# Side-chain requirements of a minibinder against a putative pre-16S rRNA nuclease

A surface that mixes exposed hydrophobic groups with charged and polar ones poses a double problem: a binder must cover the former without stripping water from the latter uncompensated. The site examined here, on a putative pre-16S rRNA nuclease from the Parcubacteria group, was of this kind. All structures and binding effects below were predicted by computation, and none was measured.

Target sequence: MKILGVDYGTKRIGLAITDADATMAFPHSVIKNDNKILENFSKVISDNDVKAIIIGESKNYKMEDNLIMEDIINLKKVLEKEFDLEVDLHPEVLTSAQAEFIQGKNDMIDASAASIILQSYLDSNKRDSNKKV

Starting 66-residue minibinder: NRLEPFFEYNLEQMQEYKKEDPEKYEKMRKIFERIIRPFFDRYRRKYGASDEDEELYDEFVEKLKQ

The predicted pose of the binder on its target:
Amino acid sequence: MKILGVDYGTKRIGLAITDADATMAFPHSVIKNDNKILENFSKVISDNDVKAIIIGESKNYKMEDNLIMEDIINLKKVLEKEFDLEVDLHPEVLTSAQAEFIQGKNDMIDASAASIILQSYLDSNKRDSNKKV
Amino acid sequence: NRLEPFFEYNLEQMQEYKKEDPEKYEKMRKIFERIIRPFFDRYRRKYGASDEDEELYDEFVEKLKQ
Repeated sequence: MKILGVDYGTKRIGLAITDADATMAFPHSVIKNDNKILENFSKVISDNDVKAIIIGESKNYKMEDNLIMEDIINLKKVLEKEFDLEVDLHPEVLTSAQAEFIQGKNDMIDASAASIILQSYLDSNKRDSNKKV
Repeated sequence: NRLEPFFEYNLEQMQEYKKEDPEKYEKMRKIFERIIRPFFDRYRRKYGASDEDEELYDEFVEKLKQ
């Protein structure tokens, strides 16, 4: 089963996809955050036989960005309804340098950020069976 | 090769970033290398890395420094 990782941005959305056994995440592409967003997700989901979606959850210790989180929550709901897929949020826990890198933003950096988020999720799932914390 | 289009596109984008904000480029380049290195280590572990794969990765890293 392949899992889609999502790094949400107001202008662009970074995408990453796992290999077939969901052990390694690969940067995939960047799509525009515009009125074709569901069409773009549909193509990626269909072309890759995606079975689950993970969206990075922004944590902003300096200031809460409620508009971004509202958009992320709305995207989760829309994707669950439109594609009948399990969609979960995963917190981005990054060093200050990594956070600055993500804020530096270019198109393929967005896809690489999505792969980091997705790989962090995959690594957490492997450890969930060994610890219930 | 699945890696070549990715490395080529990122190099182009990082070169554009360097033109637009050269002051921040060196910091961003170093951080990006720290992201791509663990990615490629995982690739090696799972799929093995051909001589072509290793050359593509090394070339990408070197070109980022230019």

Initially, binder helix 2 made most of the contacts, running from target F101 past M24 and F26 to the acidic D19 and D21. Each variant was built on, and compared with, the best design so far, termed the template.

## 1. I35K/F39M

I35K/F39M was computed to be unfavorable. Binder I35 had rested against target F101 and I116, and F39 against target M24 and F26, but the variant could not be placed reliably. A charge among hydrophobic neighbors and the loss of a ring were both plausible causes.

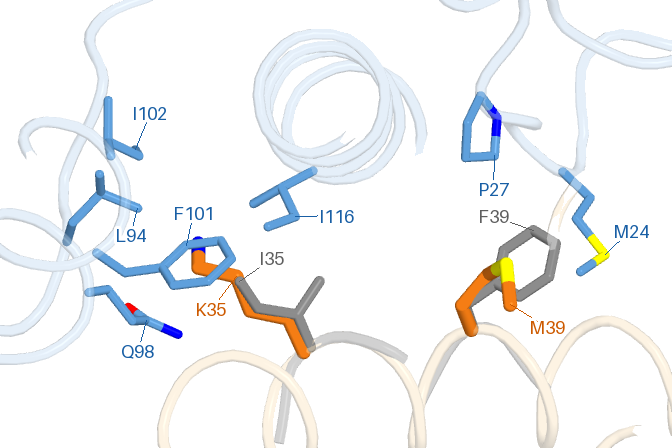
I35K/F39M on the template's pose near target M24, F101 and I116, with old side chains gray, new ones orange and target residues blue. Dashes in these pictures mark polar contacts in a single prediction; only those that persist from model to model count as bonds in the text.

## 2. Y9V/Q13E

Y9V/Q13E was more likely to bind, by the model, and became the template. In helix 1, Y9 had only grazed target M108, whereas V9 met target P27. Q13 had lacked a steady partner, but E13 lay against target M108, I109 and A111 and hydrogen-bonded to S112 and the A111/S112 backbone. Carboxylates accept hydrogen bonds well, which may have contributed, although the mutations were not separated.

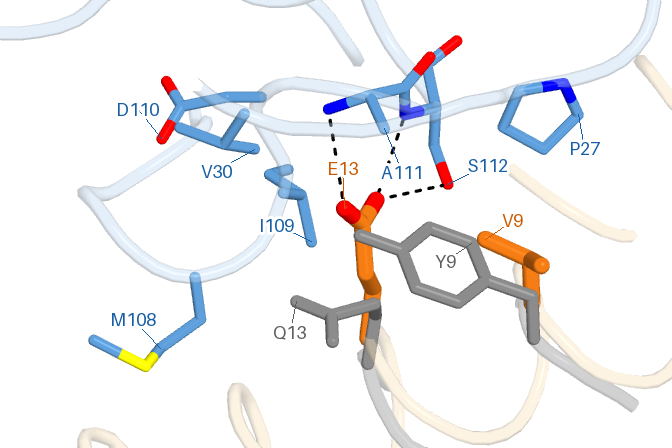
Y9V/Q13E near target P27, A111 and S112, with the old binder laid onto the new pose.

## 3. I35K/F39Y

I35K/F39Y was expected to hurt. In the template, I35 touched target A97, Q98, F101 and I116, while F39 touched target M24. The variant had no dependable pose. Both mutations added polarity to a mostly hydrophobic contact, so either could have been responsible.

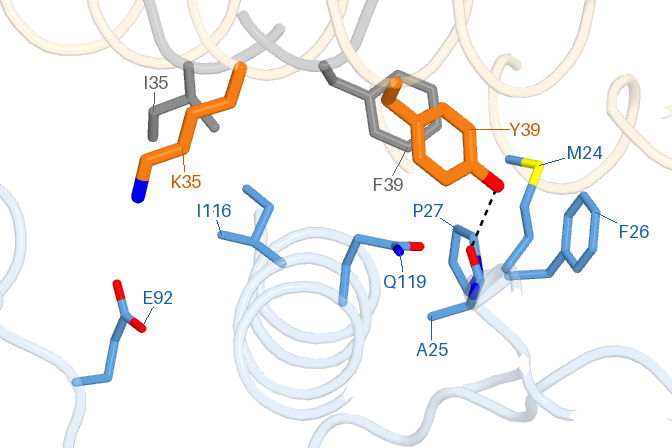
I35K/F39Y beside target M24, F26 and I116.

## 4. E13T/F39V

The model rated E13T/F39V less likely to bind, and its placement was uncertain. Threonine may have been too short to reproduce the hydrogen bonds from E13 to target A111 and S112, while valine offered target M24 less surface than F39 had.

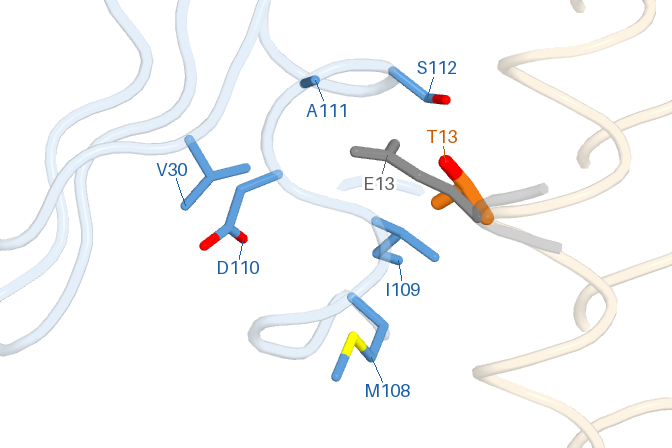
E13T beside target I109, A111 and S112.

## 5. N10L/F32Q

N10L/F32Q was computed to be strongly favorable and was carried forward. Binder N10 had hydrogen-bonded to target S112, and F32 had leaned on target F101. In a shifted pose, L10 covered target P27 and I109 while Q32 took over the bond to S112. Binder M14 also reached target I109, and K27 formed a salt bridge with target D107. Together, the mutations apparently added hydrophobic contact while keeping the serine satisfied.

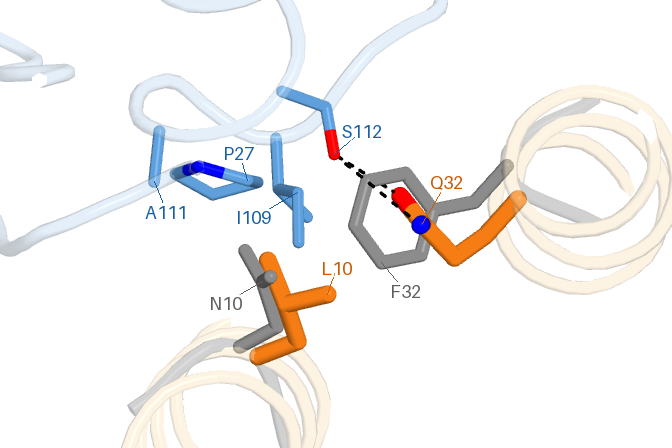
N10L/F32Q near target P27, I109 and S112, with the old binder laid onto the new pose.

## 6. M28F/Y43F

M28F/Y43F was expected to hurt. Binder M28 had fitted against target D107, M108 and I109, but F28 met target K105 instead, and the K27 salt bridge disappeared. F43 retained the tyrosine's contacts with target M24 and F26, making the rigid ring at position 28 the likelier, though unproven, cause.

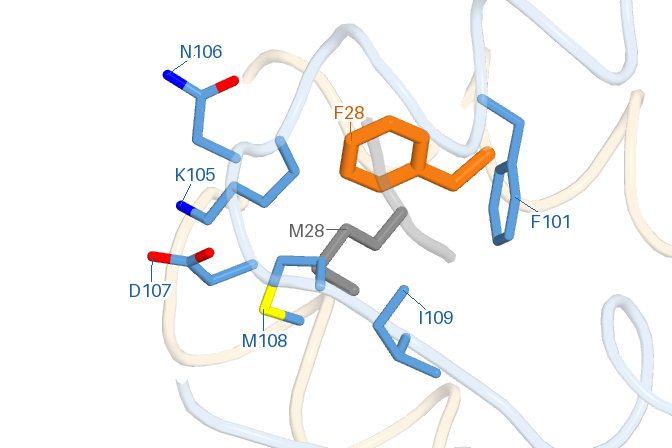
M28F among target K105, D107, M108 and I109.

## 7. E13K/I35M

E13K/I35M was far less likely to bind, by the model. E13 had hydrogen-bonded to the backbone of target D110 and A111, and I35 had contacted target I102, M108 and I116. No reliable pose emerged. Lysine cannot accept such bonds, which offered one explanation without excluding an effect of methionine.

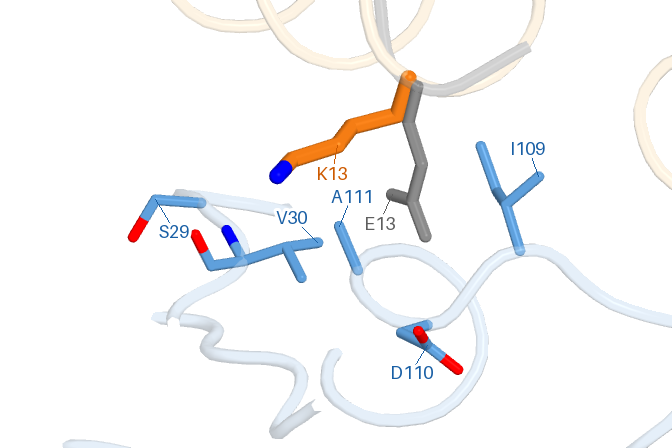
E13K on the template's pose near target V30, D110 and A111.

## 8. K24D/I35V

K24D/I35V was computed to be highly unfavorable. Binder K24 had hydrogen-bonded to the target N106 backbone, whereas D24 scarcely reached target K105. The smaller V35 kept target I116 but lost I102 and M108, and the K27 salt bridge also broke. Either mutation could have loosened helix 2.

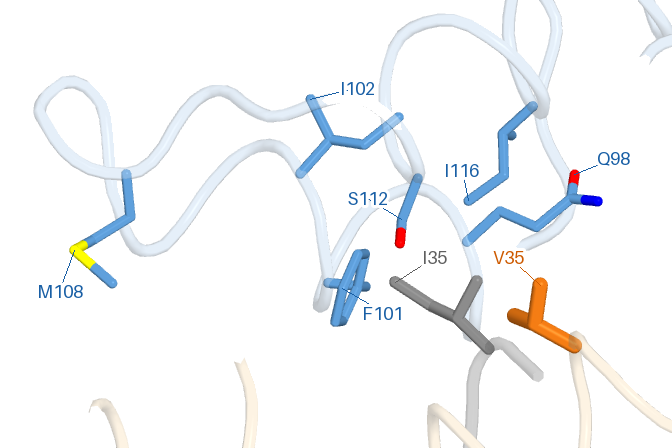
I35V beside target I102, M108 and I116.

## 9. E13R

On its own, E13R was expected to hurt severely. The hydrogen bonds to the target D110/A111 backbone vanished, the pose shifted, and R13 lay against target M108 and the similarly charged R12. For glutamate, those bonds had evidently outweighed any repulsion from the nearby target D110 carboxylate.

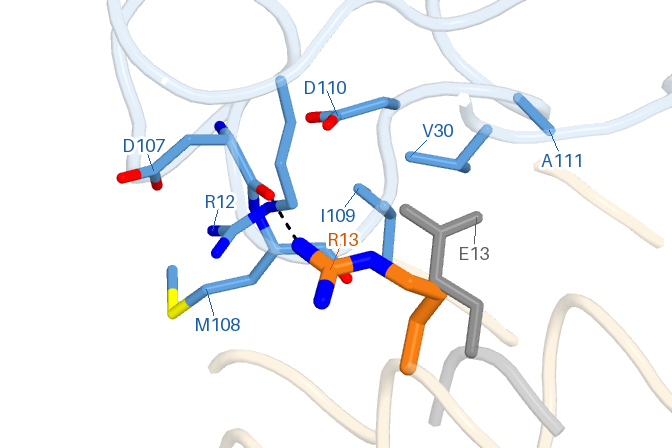
E13R near target R12, M108 and D110.

## 10. E13K/K24F

By the model, E13K/K24F was much less likely to bind, and no trustworthy pose was found. It removed two side chains that had bonded to target backbone, E13 at D110/A111 and K24 at N106. The outcome resembled that of E13R, although the phenylalanine's share remained unknown.

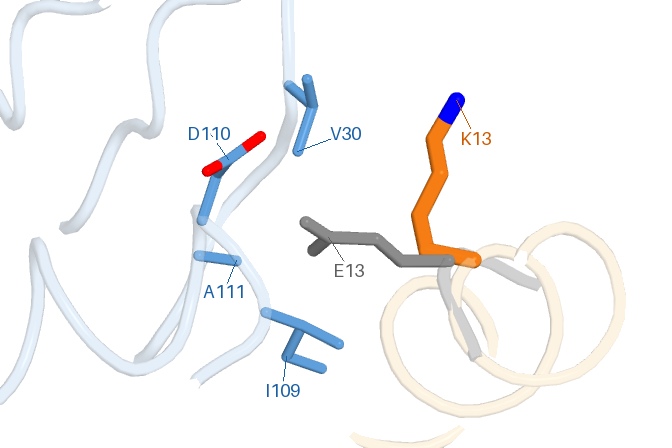
E13K on the template's pose beside target I109, D110 and A111.

## 11. E20D

E20D was computed to be roughly neutral and was not retained. Binder E20 had formed a salt bridge with target R12, while the shorter aspartate found no steady partner. That ion pair therefore seemed to contribute little.

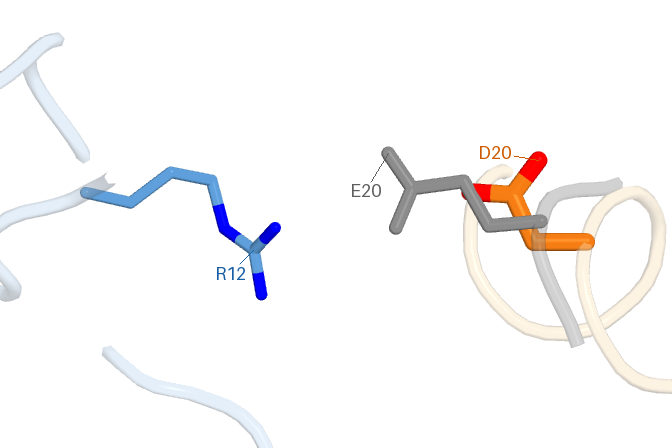
E20D with target R12.

## 12. F6M

F6M was expected to help and entered the template. F6 had contacted target F26, whereas M6 settled on target P27 and binder R2 reached F26. Binder L10 and M28, however, lost target I109. The flexible methionine may have fitted this strand better, but the mixed changes gave no clear explanation.

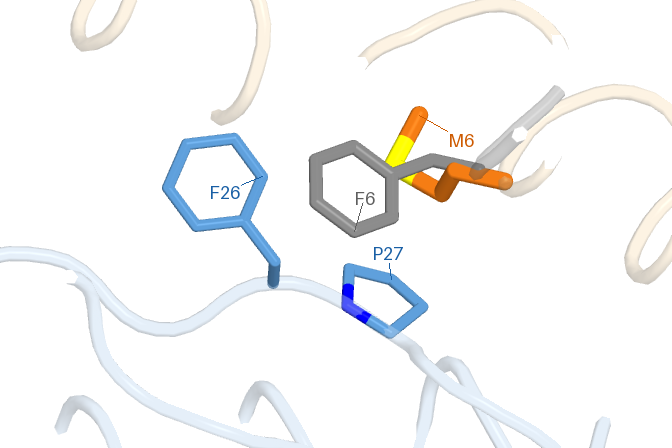
F6M beside target F26 and P27.

## 13. L3F/Q32I

L3F/Q32I was computed to be markedly unfavorable. Binder position 3 made little contact with either side chain. Q32 had touched target I109 and hydrogen-bonded to S112, whereas I32 lay against target F101. Loss of the polar contact was the more plausible cause.

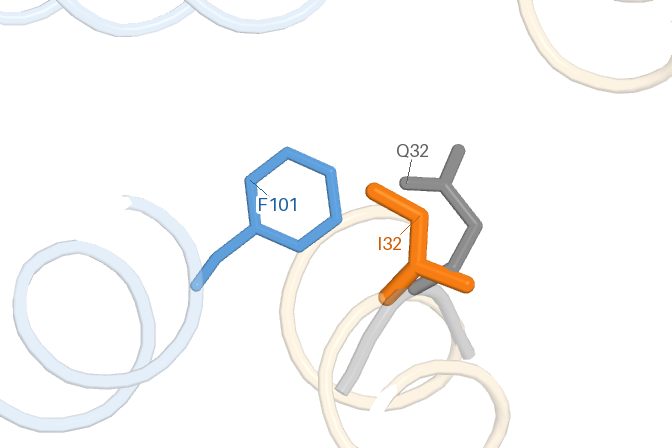
Q32I near target F101, with the old binder laid onto the new pose.

## 14. I35Y

I35Y was about as likely to bind as the template, by the model, and isoleucine was kept. Tyrosine preserved contact with target S112 and I116, exchanged F101 for P27 and M108, and hydrogen-bonded to target S115. The position thus appeared to tolerate a larger uncharged side chain without benefiting.

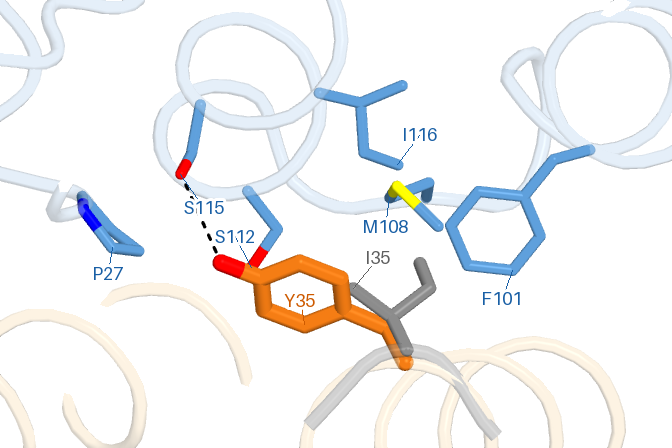
I35Y among target P27, M108, S115 and I116.

## 15. Q32M

The single mutation Q32M was expected to hurt greatly. Like isoleucine, methionine gave up target I109 and the S112 hydrogen bond for contact with F101. Because methionine and glutamine are similar in size, the result implicated the amide's hydrogen bonding more than its bulk.

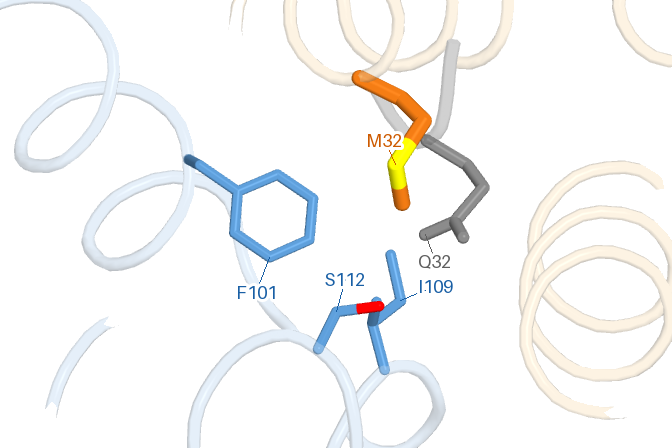
Q32M beside target F101, I109 and S112.

## 16. F39Y

F39Y alone made binding far less likely, by the model. F39 had covered target M24, F26 and P27. Y39 kept only M24 and hydrogen-bonded to the target A25 backbone, while binder Q32 lost its bond to target S112. Accommodating one hydroxyl apparently cost more than its new bond returned.

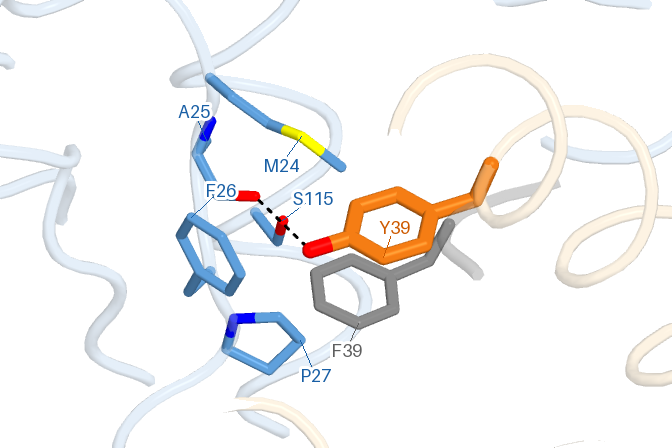
F39Y against target M24, A25, F26 and P27.

## 17. K46R

K46R was computed to be unfavorable. Arginine preserved the lysine's salt bridges to target D19 and D21 and its hydrogen bond to T23, and added packing against T23. These contacts did not account for the result.

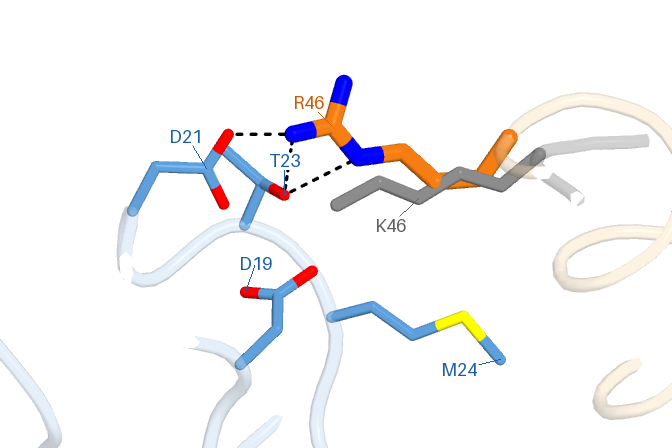
K46R near target D19, D21 and T23.

## 18. R2M/E4K

R2M/E4K was more likely to bind, by the model, and was adopted. In the binder's N-terminal loop, M2 touched target F26 as R2 had, while neither E4 nor K4 had a steady partner. Binder L10 and M28 regained target I109. Methionine may have suited the aromatic surface better, but an indirect effect of K4 remained possible.

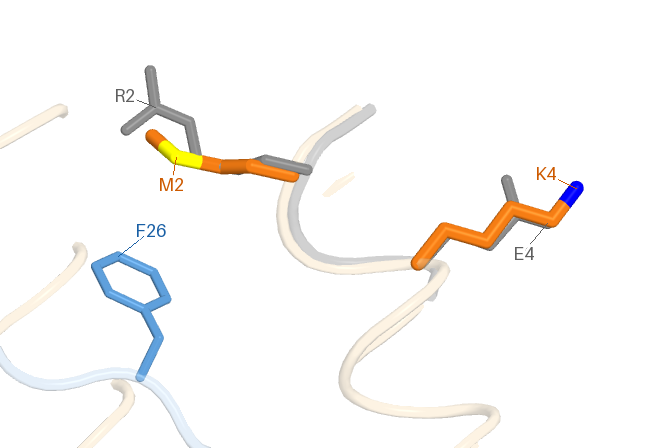
R2M/E4K with target F26.

## 19. P5H

P5H was expected to hurt substantially. P5, early in binder helix 1, had made no steady contact, and H5 merely brushed target H28. Farther away, binder I31 and R34 lost target F101. Proline may have shaped the start of the helix, but the local contacts left the outcome unexplained.

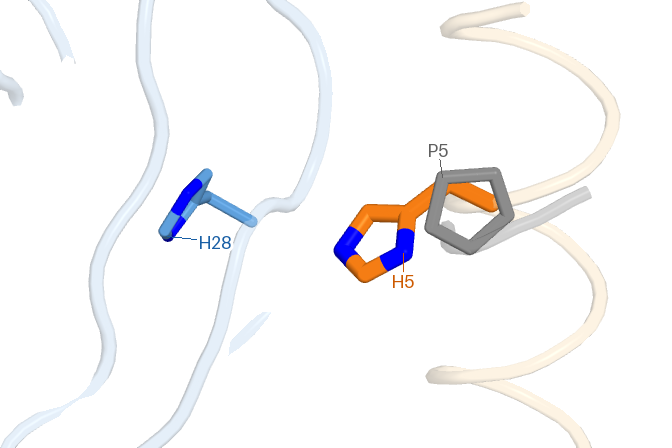
P5H beside target H28.

## The resulting design and the preferences of the site

The best design was variant 18, which carried R2M/E4K/F6M/Y9V/N10L/Q13E/F32Q and was, by the model, far more likely to bind than the starting design.

Final sequence: NMLKPMFEVLLEEMQEYKKEDPEKYEKMRKIQERIIRPFFDRYRRKYGASDEDEELYDEFVEKLKQ

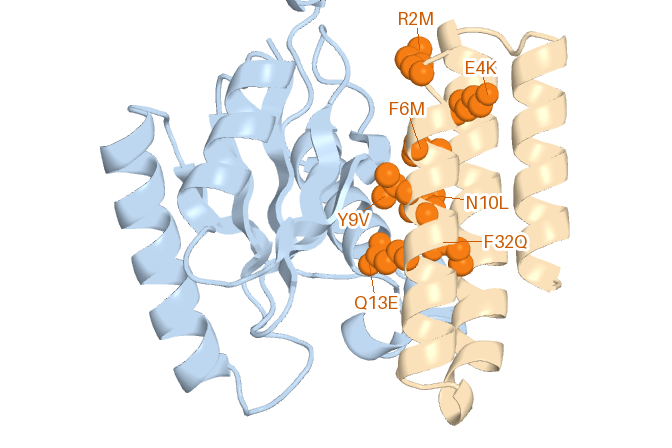
The final complex, with the target pale blue, the binder pale orange and side chains differing from the start as orange spheres.

The predictions favored two polar anchors: glutamate at binder position 13, accepting hydrogen bonds from the target D110/A111 backbone, and glutamine at 32, bonded to target S112. Around them they favored hydrophobic side chains, with M2, M6 and F39 over target F26 and P27, L10 and M28 against target I109, and isoleucine or tyrosine at 35 against target I116. Lysine was preferred to arginine at 46, opposite target D19 and D21, whereas the E20 salt bridge appeared dispensable.

Single mutations argued against a positive charge at 13, a nonpolar replacement at 32, a hydroxyl on the ring at 39 and histidine in place of P5. Lysine or valine at 35 and phenylalanine at 28 were also disfavored by the predictions, though only alongside other mutations.